The starting design is a 93-residue minibinder that lays its first helix, the loop after it and the face of a β-sheet against a DUF559 domain-containing protein from Brevibacterium. All structures and outcomes here are in silico predictions, so none of the binding has been measured.

Target sequence: MRQVILHRHRQLKQIDFFDLQLVTVPHLLVELGSHLSLLELVQFGDAAVSKRFGGPKTTVESLQTELATRRQVRSRRRIEKAFSLVRLTVDSPRETWLRLWLIDNGFPEPVVHPQVLCRIKNVILQPDLGYPEFKLAIEYEGDHHRSSAGQFNTDIERQQLLEAEGWTVLRVTKKTDMATFGKLLNTHLNNPA

Starting binder: MKEKKATVEASNGETITVEKIDKEDLAEAFFDKPIFGISDNNFIFGRINEKGDLIVYIISKKSKKAFFVVLKKRQLKNLSKDFKKILKAVEKI

Predicted structure:
Amino acid sequence: MRQVILHRHRQLKQIDFFDLQLVTVPHLLVELGSHLSLLELVQFGDAAVSKRFGGPKTTVESLQTELATRRQVRSRRRIEKAFSLVRLTVDSPRETWLRLWLIDNGFPEPVVHPQVLCRIKNVILQPDLGYPEFKLAIEYEGDHHRSSAGQFNTDIERQQLLEAEGWTVLRVTKKTDMATFGKLLNTHLNNPA
Amino acid sequence: MKEKKATVEASNGETITVEKIDKEDLAEAFFDKPIFGISDNNFIFGRINEKGDLIVYIISKKSKKAFFVVLKKRQLKNLSKDFKKILKAVEKI
């Protein structure tokens, strides 16, 4: 009985993986702990609790309970720290990386997907990360190509709408000089408008 | 230094490629509710892409490195046999 039970597709249900033990997500992440860095553990944890794709696979409480009930866990302190850094509503591992970079570099922990009421269009805007008390949004731009002309215009309008609500928008890409970004961020956090 | 890819001859005569993957990119796949399990030597995740291909992700317990393989529908018939070859290739990379 080594057949993997796969819920979405018929072909997956017929696959037989020798010696495969199906486990819960909390069990899996605790077992992965000695094989992942702190950042990687938080990235997997954020994905596990994410509400994308029809709801979360587990909860932060379940992750922490699994760790607490285990008698012997390699890298327990790192796993415990990682689970304490897991946040809801994260949409990509890049958002996790940026959030942890901010924390590691002495900035306040940002809010993930802060909600900004756009009065002009009566919609909620949700930048990737932000500091609502400073009306400061941080957007991570993907490492892929420019969007279509329609997407580019939507991005311009989105930023204009955030700015109309008094928000400053800072953008980070994979090519961003993070030392320079940190100095810019300090300027905005130390000079509240 | 190890290669980033290895090839395996599937039972149907086709070539299967096993490739290294960054664990951050593997975490991206985890958002899509993969099916997962643990074996003696590996952590294994599976999901179906939009083309109907099976993508299998593997983290080796021994090397702590991550890999993936894309399997076409026609390759799934003999996956049990071919998967042993895939896991052996993982240990050589």

From the binder's first helix, Leu26, Ala27 and Phe30 gather around target Phe44, and the loop just beyond reaches target Phe53 and Lys57. The sheet brings binder Phe36, Ile38, Phe43 and Phe45 against target Leu28, while the second helix meets the area around target Phe17 and Phe18. Each design below is compared with the parent sequence, meaning the best one so far.

With p.Ala27Arg + p.Ile35His + p.Ile38Ser, computed binding goes down sharply, and the complex can no longer be placed reliably. In the parent, binder Ala27 fits against target Gln43, Phe44 and Pro93, binder Ile38 covers target Val23, Leu28 and Glu31, and binder Ile35 has no lasting contact. Arginine could crowd the first site and serine could leave the second poorly covered, but the three edits cannot be judged separately.

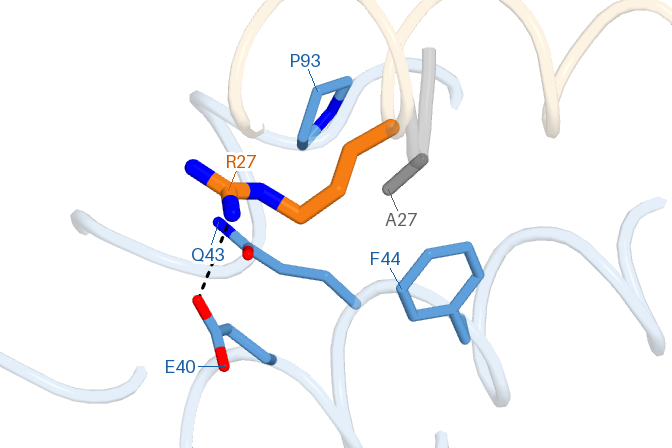
The p.Ala27Arg site with target Glu40, Gln43, Phe44 and Pro93, showing the old side chain in gray, the new one in orange and target residues in blue. Throughout, dashed lines are the polar contacts of just the one model drawn; a bond that most other predictions lack is treated as absent in the text.

The design p.Glu28Lys ranks lower. Either side chain at this helix position touches target Pro93, although elsewhere binder Phe30 loses target Val25. Target Arg52 and Arg94 are nearby, so a plausible reading is that this spot suits a negative charge better than a positive one.

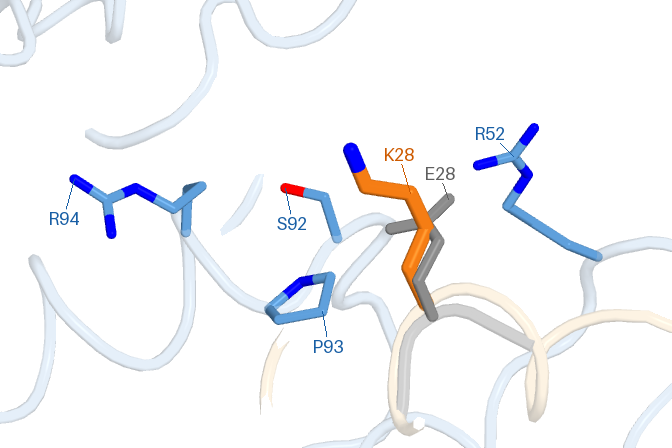
Binder p.Glu28Lys beside target Arg52, Ser92, Pro93 and Arg94.

For p.Phe31Ala, the predicted effect is about neutral. The loop's phenylalanine spreads across target Ala47, Ser50, Arg52, Phe53 and the stretch from Val90 to Pro93. Alanine keeps only target Ala47, Phe53 and the backbone hydrogen bond to Lys57, while binder Ile59 picks up target Phe44. The ring apparently contributes less than its footprint suggests.

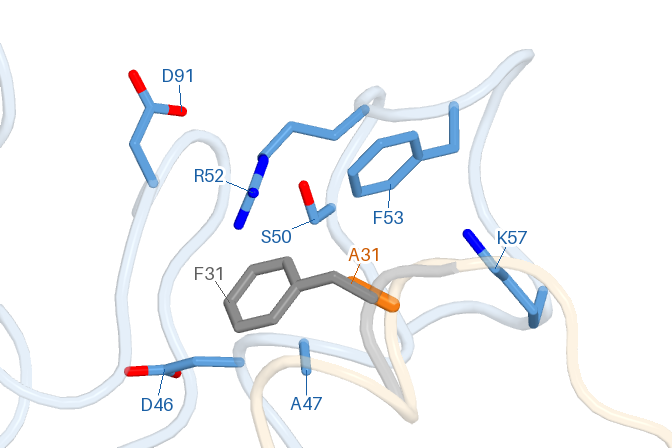
Binder p.Phe31Ala among target Asp46, Ala47, Ser50, Arg52, Phe53, Lys57 and Asp91.

Computed binding goes up with p.Phe31Lys, which becomes the parent sequence. Lysine touches only target Phe53, but binder Phe30 now reaches target Lys57, and binder Phe36 forms a backbone hydrogen bond with target Val23. The benefit may come from how the rest of the binder settles, more than from the lysine's own contact.

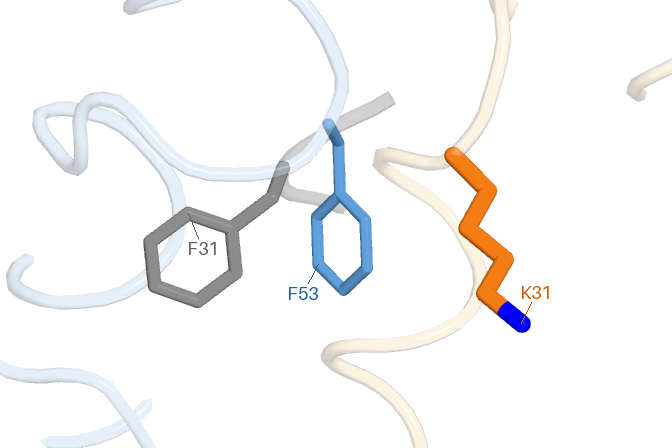
Binder p.Phe31Lys near target Phe53, with the old binder superimposed on the new pose.

The combination p.Leu26Met + p.Ser39Thr + p.Asp40Lys ranks higher, and all three edits carry forward. Methionine keeps leucine's contact with target Phe44. Binder Ser39 only grazed target Asp19 and Leu20, whereas threonine, with its extra methyl group, rests against target Phe18 and Leu20. Binder position 40 makes no stable contact in either form. Elsewhere, binder Asp32 gains a backbone hydrogen bond with target Phe53, and binder Ile59 meets target Phe44. No single edit can be credited.

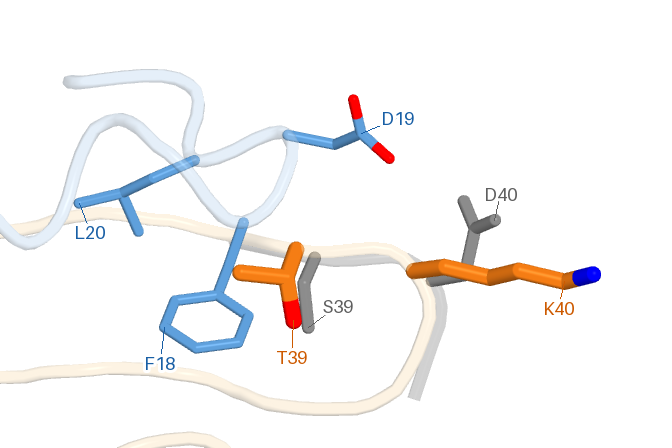
Binder p.Ser39Thr + p.Asp40Lys alongside target Phe18, Asp19 and Leu20.

The predicted effect of p.Lys31Pro is strongly negative. Proline keeps target Phe53 and adds target Ala47 and a backbone hydrogen bond to Lys57. However, neighboring binder Asp32 loses its backbone bonds to target Phe53 and Lys57, and binder Ile59 leaves target Phe44. Proline restricts backbone geometry, which may suit this version of the loop poorly, though the contacts alone do not establish the cause.

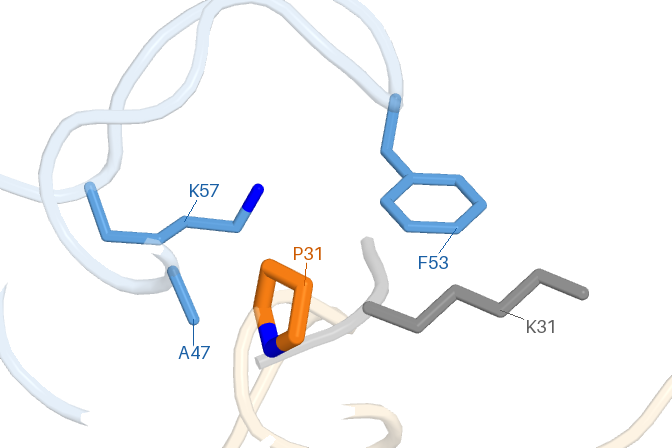
Binder p.Lys31Pro with target Ala47, Phe53 and Lys57.

Computed binding also goes down with p.Lys5Glu + p.Met26Val + p.Lys31Pro. Binder position 5 stays clear of the target, and valine takes over methionine's contact with target Phe44. Here the proline gives up target Phe53 and only brushes Lys57, while binder Asp32 again loses its bond to target Phe53. The drop is milder than with proline alone, hinting that the surrounding sequence matters.

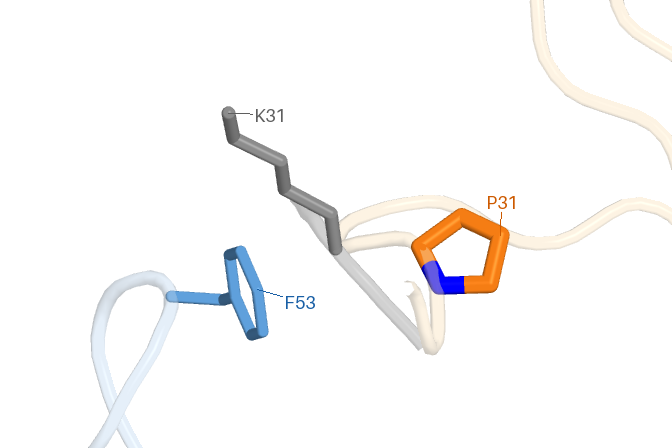
The p.Lys31Pro site in this combination, with target Phe53.

On its own, p.Asp32Lys ranks lower than the parent sequence. The aspartate's backbone bonds to target Phe53 and Lys57 give way to glancing contacts, and binder Pro34 loses target Lys57 too. Since those bonds use main-chain atoms, the side chain probably acts indirectly, perhaps by changing the loop's shape or bringing positive charge near target Lys57.

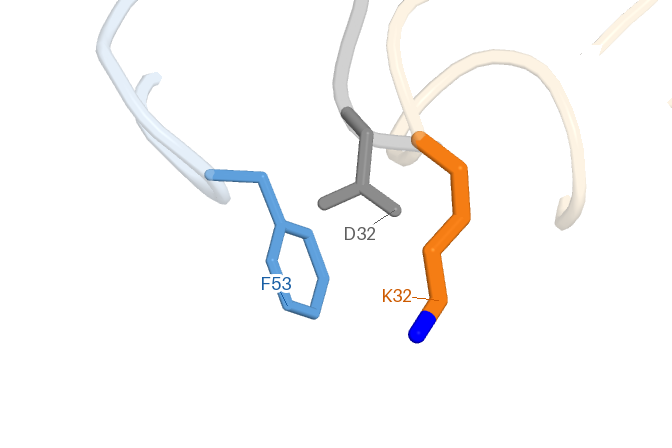
Binder p.Asp32Lys near target Phe53, with the old binder overlaid on the new pose.

Combining p.Lys31Pro + p.Asp32Lys + p.Ile93Met sends computed binding far down. Binder Pro31 merely skims target Lys57, and binder Lys32 touches target Phe53 without the earlier backbone bonds. The binder's terminal residue stays off the interface. A new salt bridge from binder Glu28 to target Arg94 does not rescue two loop edits that each ranked lower alone.

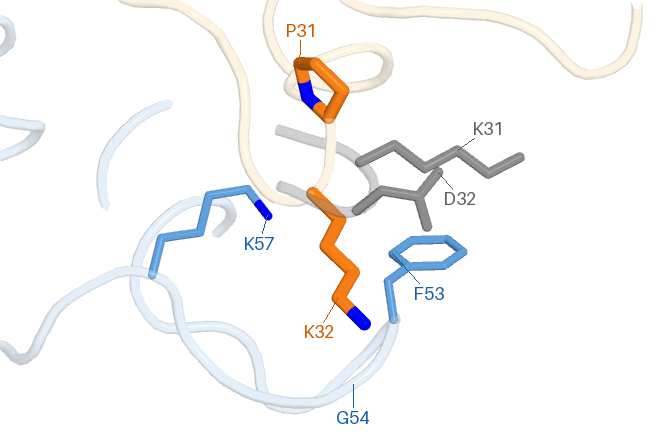
Binder p.Lys31Pro + p.Asp32Lys next to target Phe53, Gly54 and Lys57.

With p.Lys64Ser, the ranking is essentially unchanged. Lysine on this strand lies against target His35, and serine keeps that contact while adding a hydrogen bond to it. The extra bond brings no evident gain, so the parent keeps its lysine.

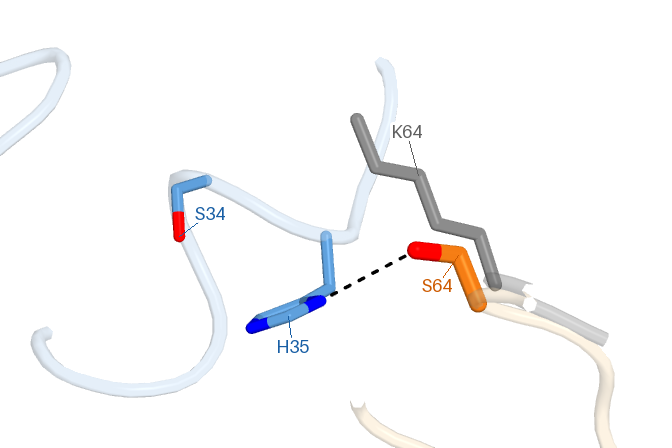
Binder p.Lys64Ser beside target Ser34 and His35.

The predicted effect of p.Lys23Leu + p.Lys33Leu + p.Phe83Met is also roughly neutral, and the parent sequence stands. Binder Leu23 still touches target Leu36 and Glu40, but lacks lysine's salt bridge to Glu40 and hydrogen bond to the His35 backbone. Binder Lys33, which in this parent sits close to the like-charged target Arg8 and bonds to His9, becomes a leucine whose backbone bonds to target Lys57. Binder Met83 keeps the contact with target Phe17. Relief of repulsion could be offsetting the lost polar contacts.

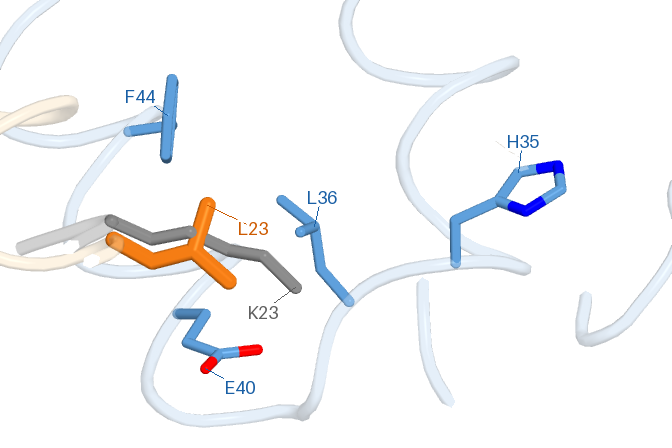
Binder p.Lys23Leu with target His35, Leu36, Glu40 and Phe44.

The design p.Met26Val + p.Lys31Pro + p.Lys33Leu ranks higher and becomes the parent sequence. Binder Val26 holds target Phe44, and binder Pro31 contacts target Ala47 and Phe53. Leucine at binder position 33 removes the positive charge beside target Arg8 and makes the backbone bond to target Lys57.

Every earlier design containing this proline ranked lower, and each kept binder Lys33, so proline may need the leucine nearby. That remains an inference, since the closest comparison also differs at binder position 5. Binder Asp32 loses its backbone bonds here as well, so their loss cannot by itself explain the earlier drops.

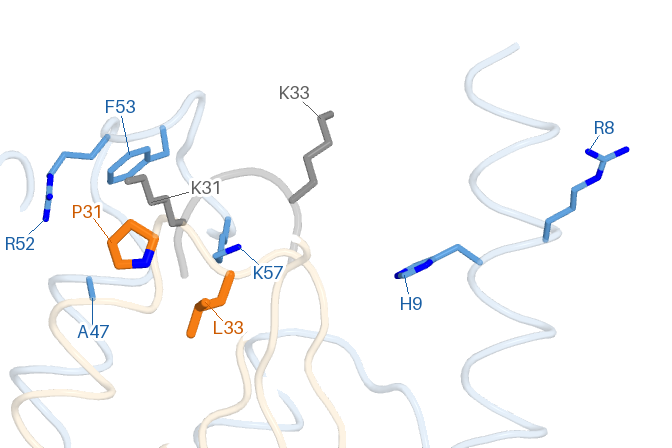
Binder p.Lys31Pro + p.Lys33Leu with target Arg8, His9, Ala47, Arg52, Phe53 and Lys57.

Computed binding goes down steeply with p.Phe43Gln, and no dependable bound arrangement emerges. The parent's ring projects from the sheet onto target Leu28, Glu31, Leu32 and His35. Polar, flexible glutamine probably cannot replace that broad hydrophobic cover. As a lone edit, it gives direct evidence that this position matters.

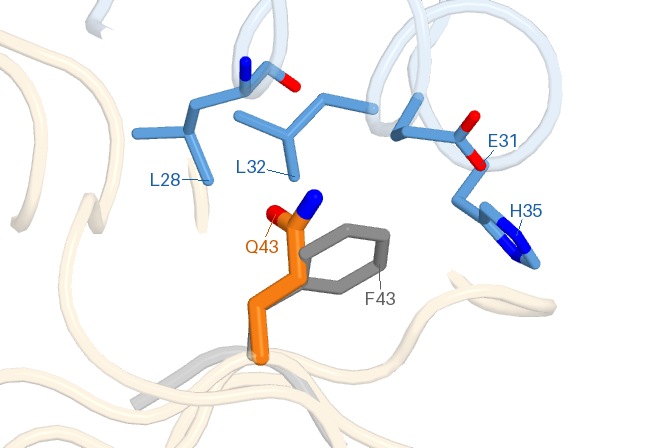
Binder p.Phe43Gln with target Leu28, Glu31, Leu32 and His35, the variant superimposed on the parent's pose.

For p.Glu28Asp + p.Lys61Arg + p.Lys84Ser, computed binding holds about level, and none is kept. Binder Asp28 trades glutamate's salt bridge with target Arg94 for one with Arg52, consistent with an acid suiting this spot. Binder Arg61 stays on target His35, exchanging a hydrogen bond there for a salt bridge with target Glu31. Binder Ser84 loses lysine's contact with target Phe18.

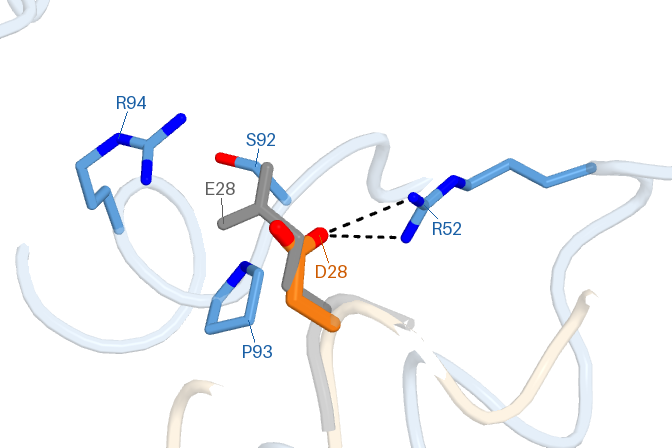
Binder p.Glu28Asp among target Arg52, Ser92, Pro93 and Arg94.

The design p.Thr39Asn ranks about the same, so threonine stays. Both side chains rest against target Leu20, suggesting that this loop position does not specifically need threonine's branched shape.

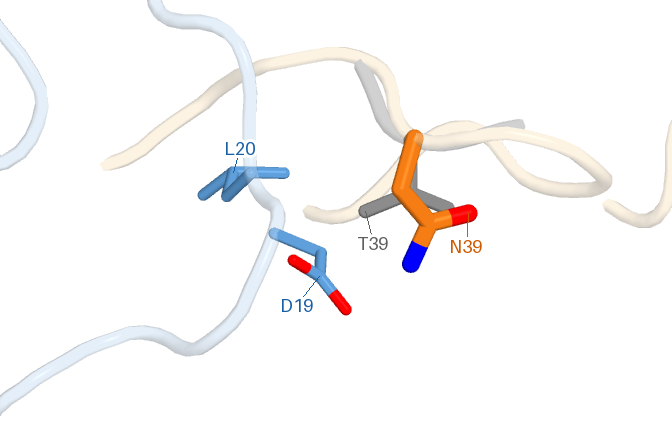
Binder p.Thr39Asn beside target Asp19 and Leu20.

The best design overall carries p.Leu26Val + p.Phe31Pro + p.Lys33Leu + p.Ser39Thr + p.Asp40Lys relative to the start. It ranks far higher than the starting design, with a confidently predicted interface.

Final binder: MKEKKATVEASNGETITVEKIDKEDVAEAFPDLPIFGITKNNFIFGRINEKGDLIVYIISKKSKKAFFVVLKKRQLKNLSKDFKKILKAVEKI

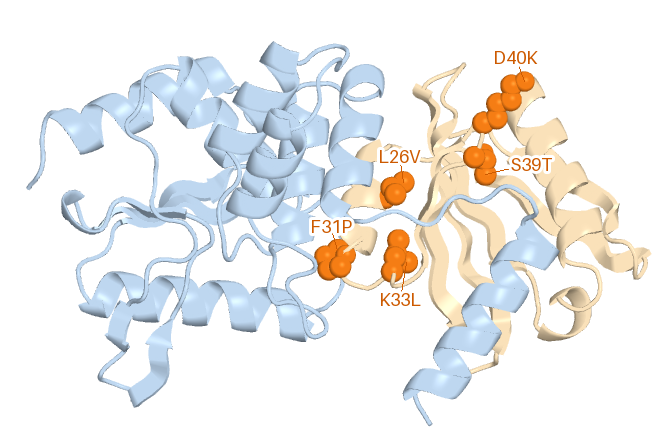
The whole final complex, with the target in pale blue, the binder in pale orange and side chains that differ from the start as orange spheres.

For this target, the predictions favor hydrophobic cover over its Leu28 and Phe44 patches. Binder Phe43 has the clearest support, and Phe30, Phe36, Ile38 and Phe45 share that surface, though they were not tested individually. Against target Phe44, the higher-ranking designs use leucine, methionine or valine at binder position 26 and keep a small alanine at 27.

The predictions also favor an acid at binder position 28, near target Arg52 and Arg94, and aspartate over lysine at 32. Binder position 31 needs no aromatic ring: lysine serves, as does proline together with Val26 and Leu33. Binder positions 39 and 64 tolerate the polar replacements tried. What to avoid, on these predictions, is glutamine at binder position 43, lysine at 28 or 32, proline at 31 while Lys33 remains, and the combination of Arg27, His35 and Ser38 in the binder.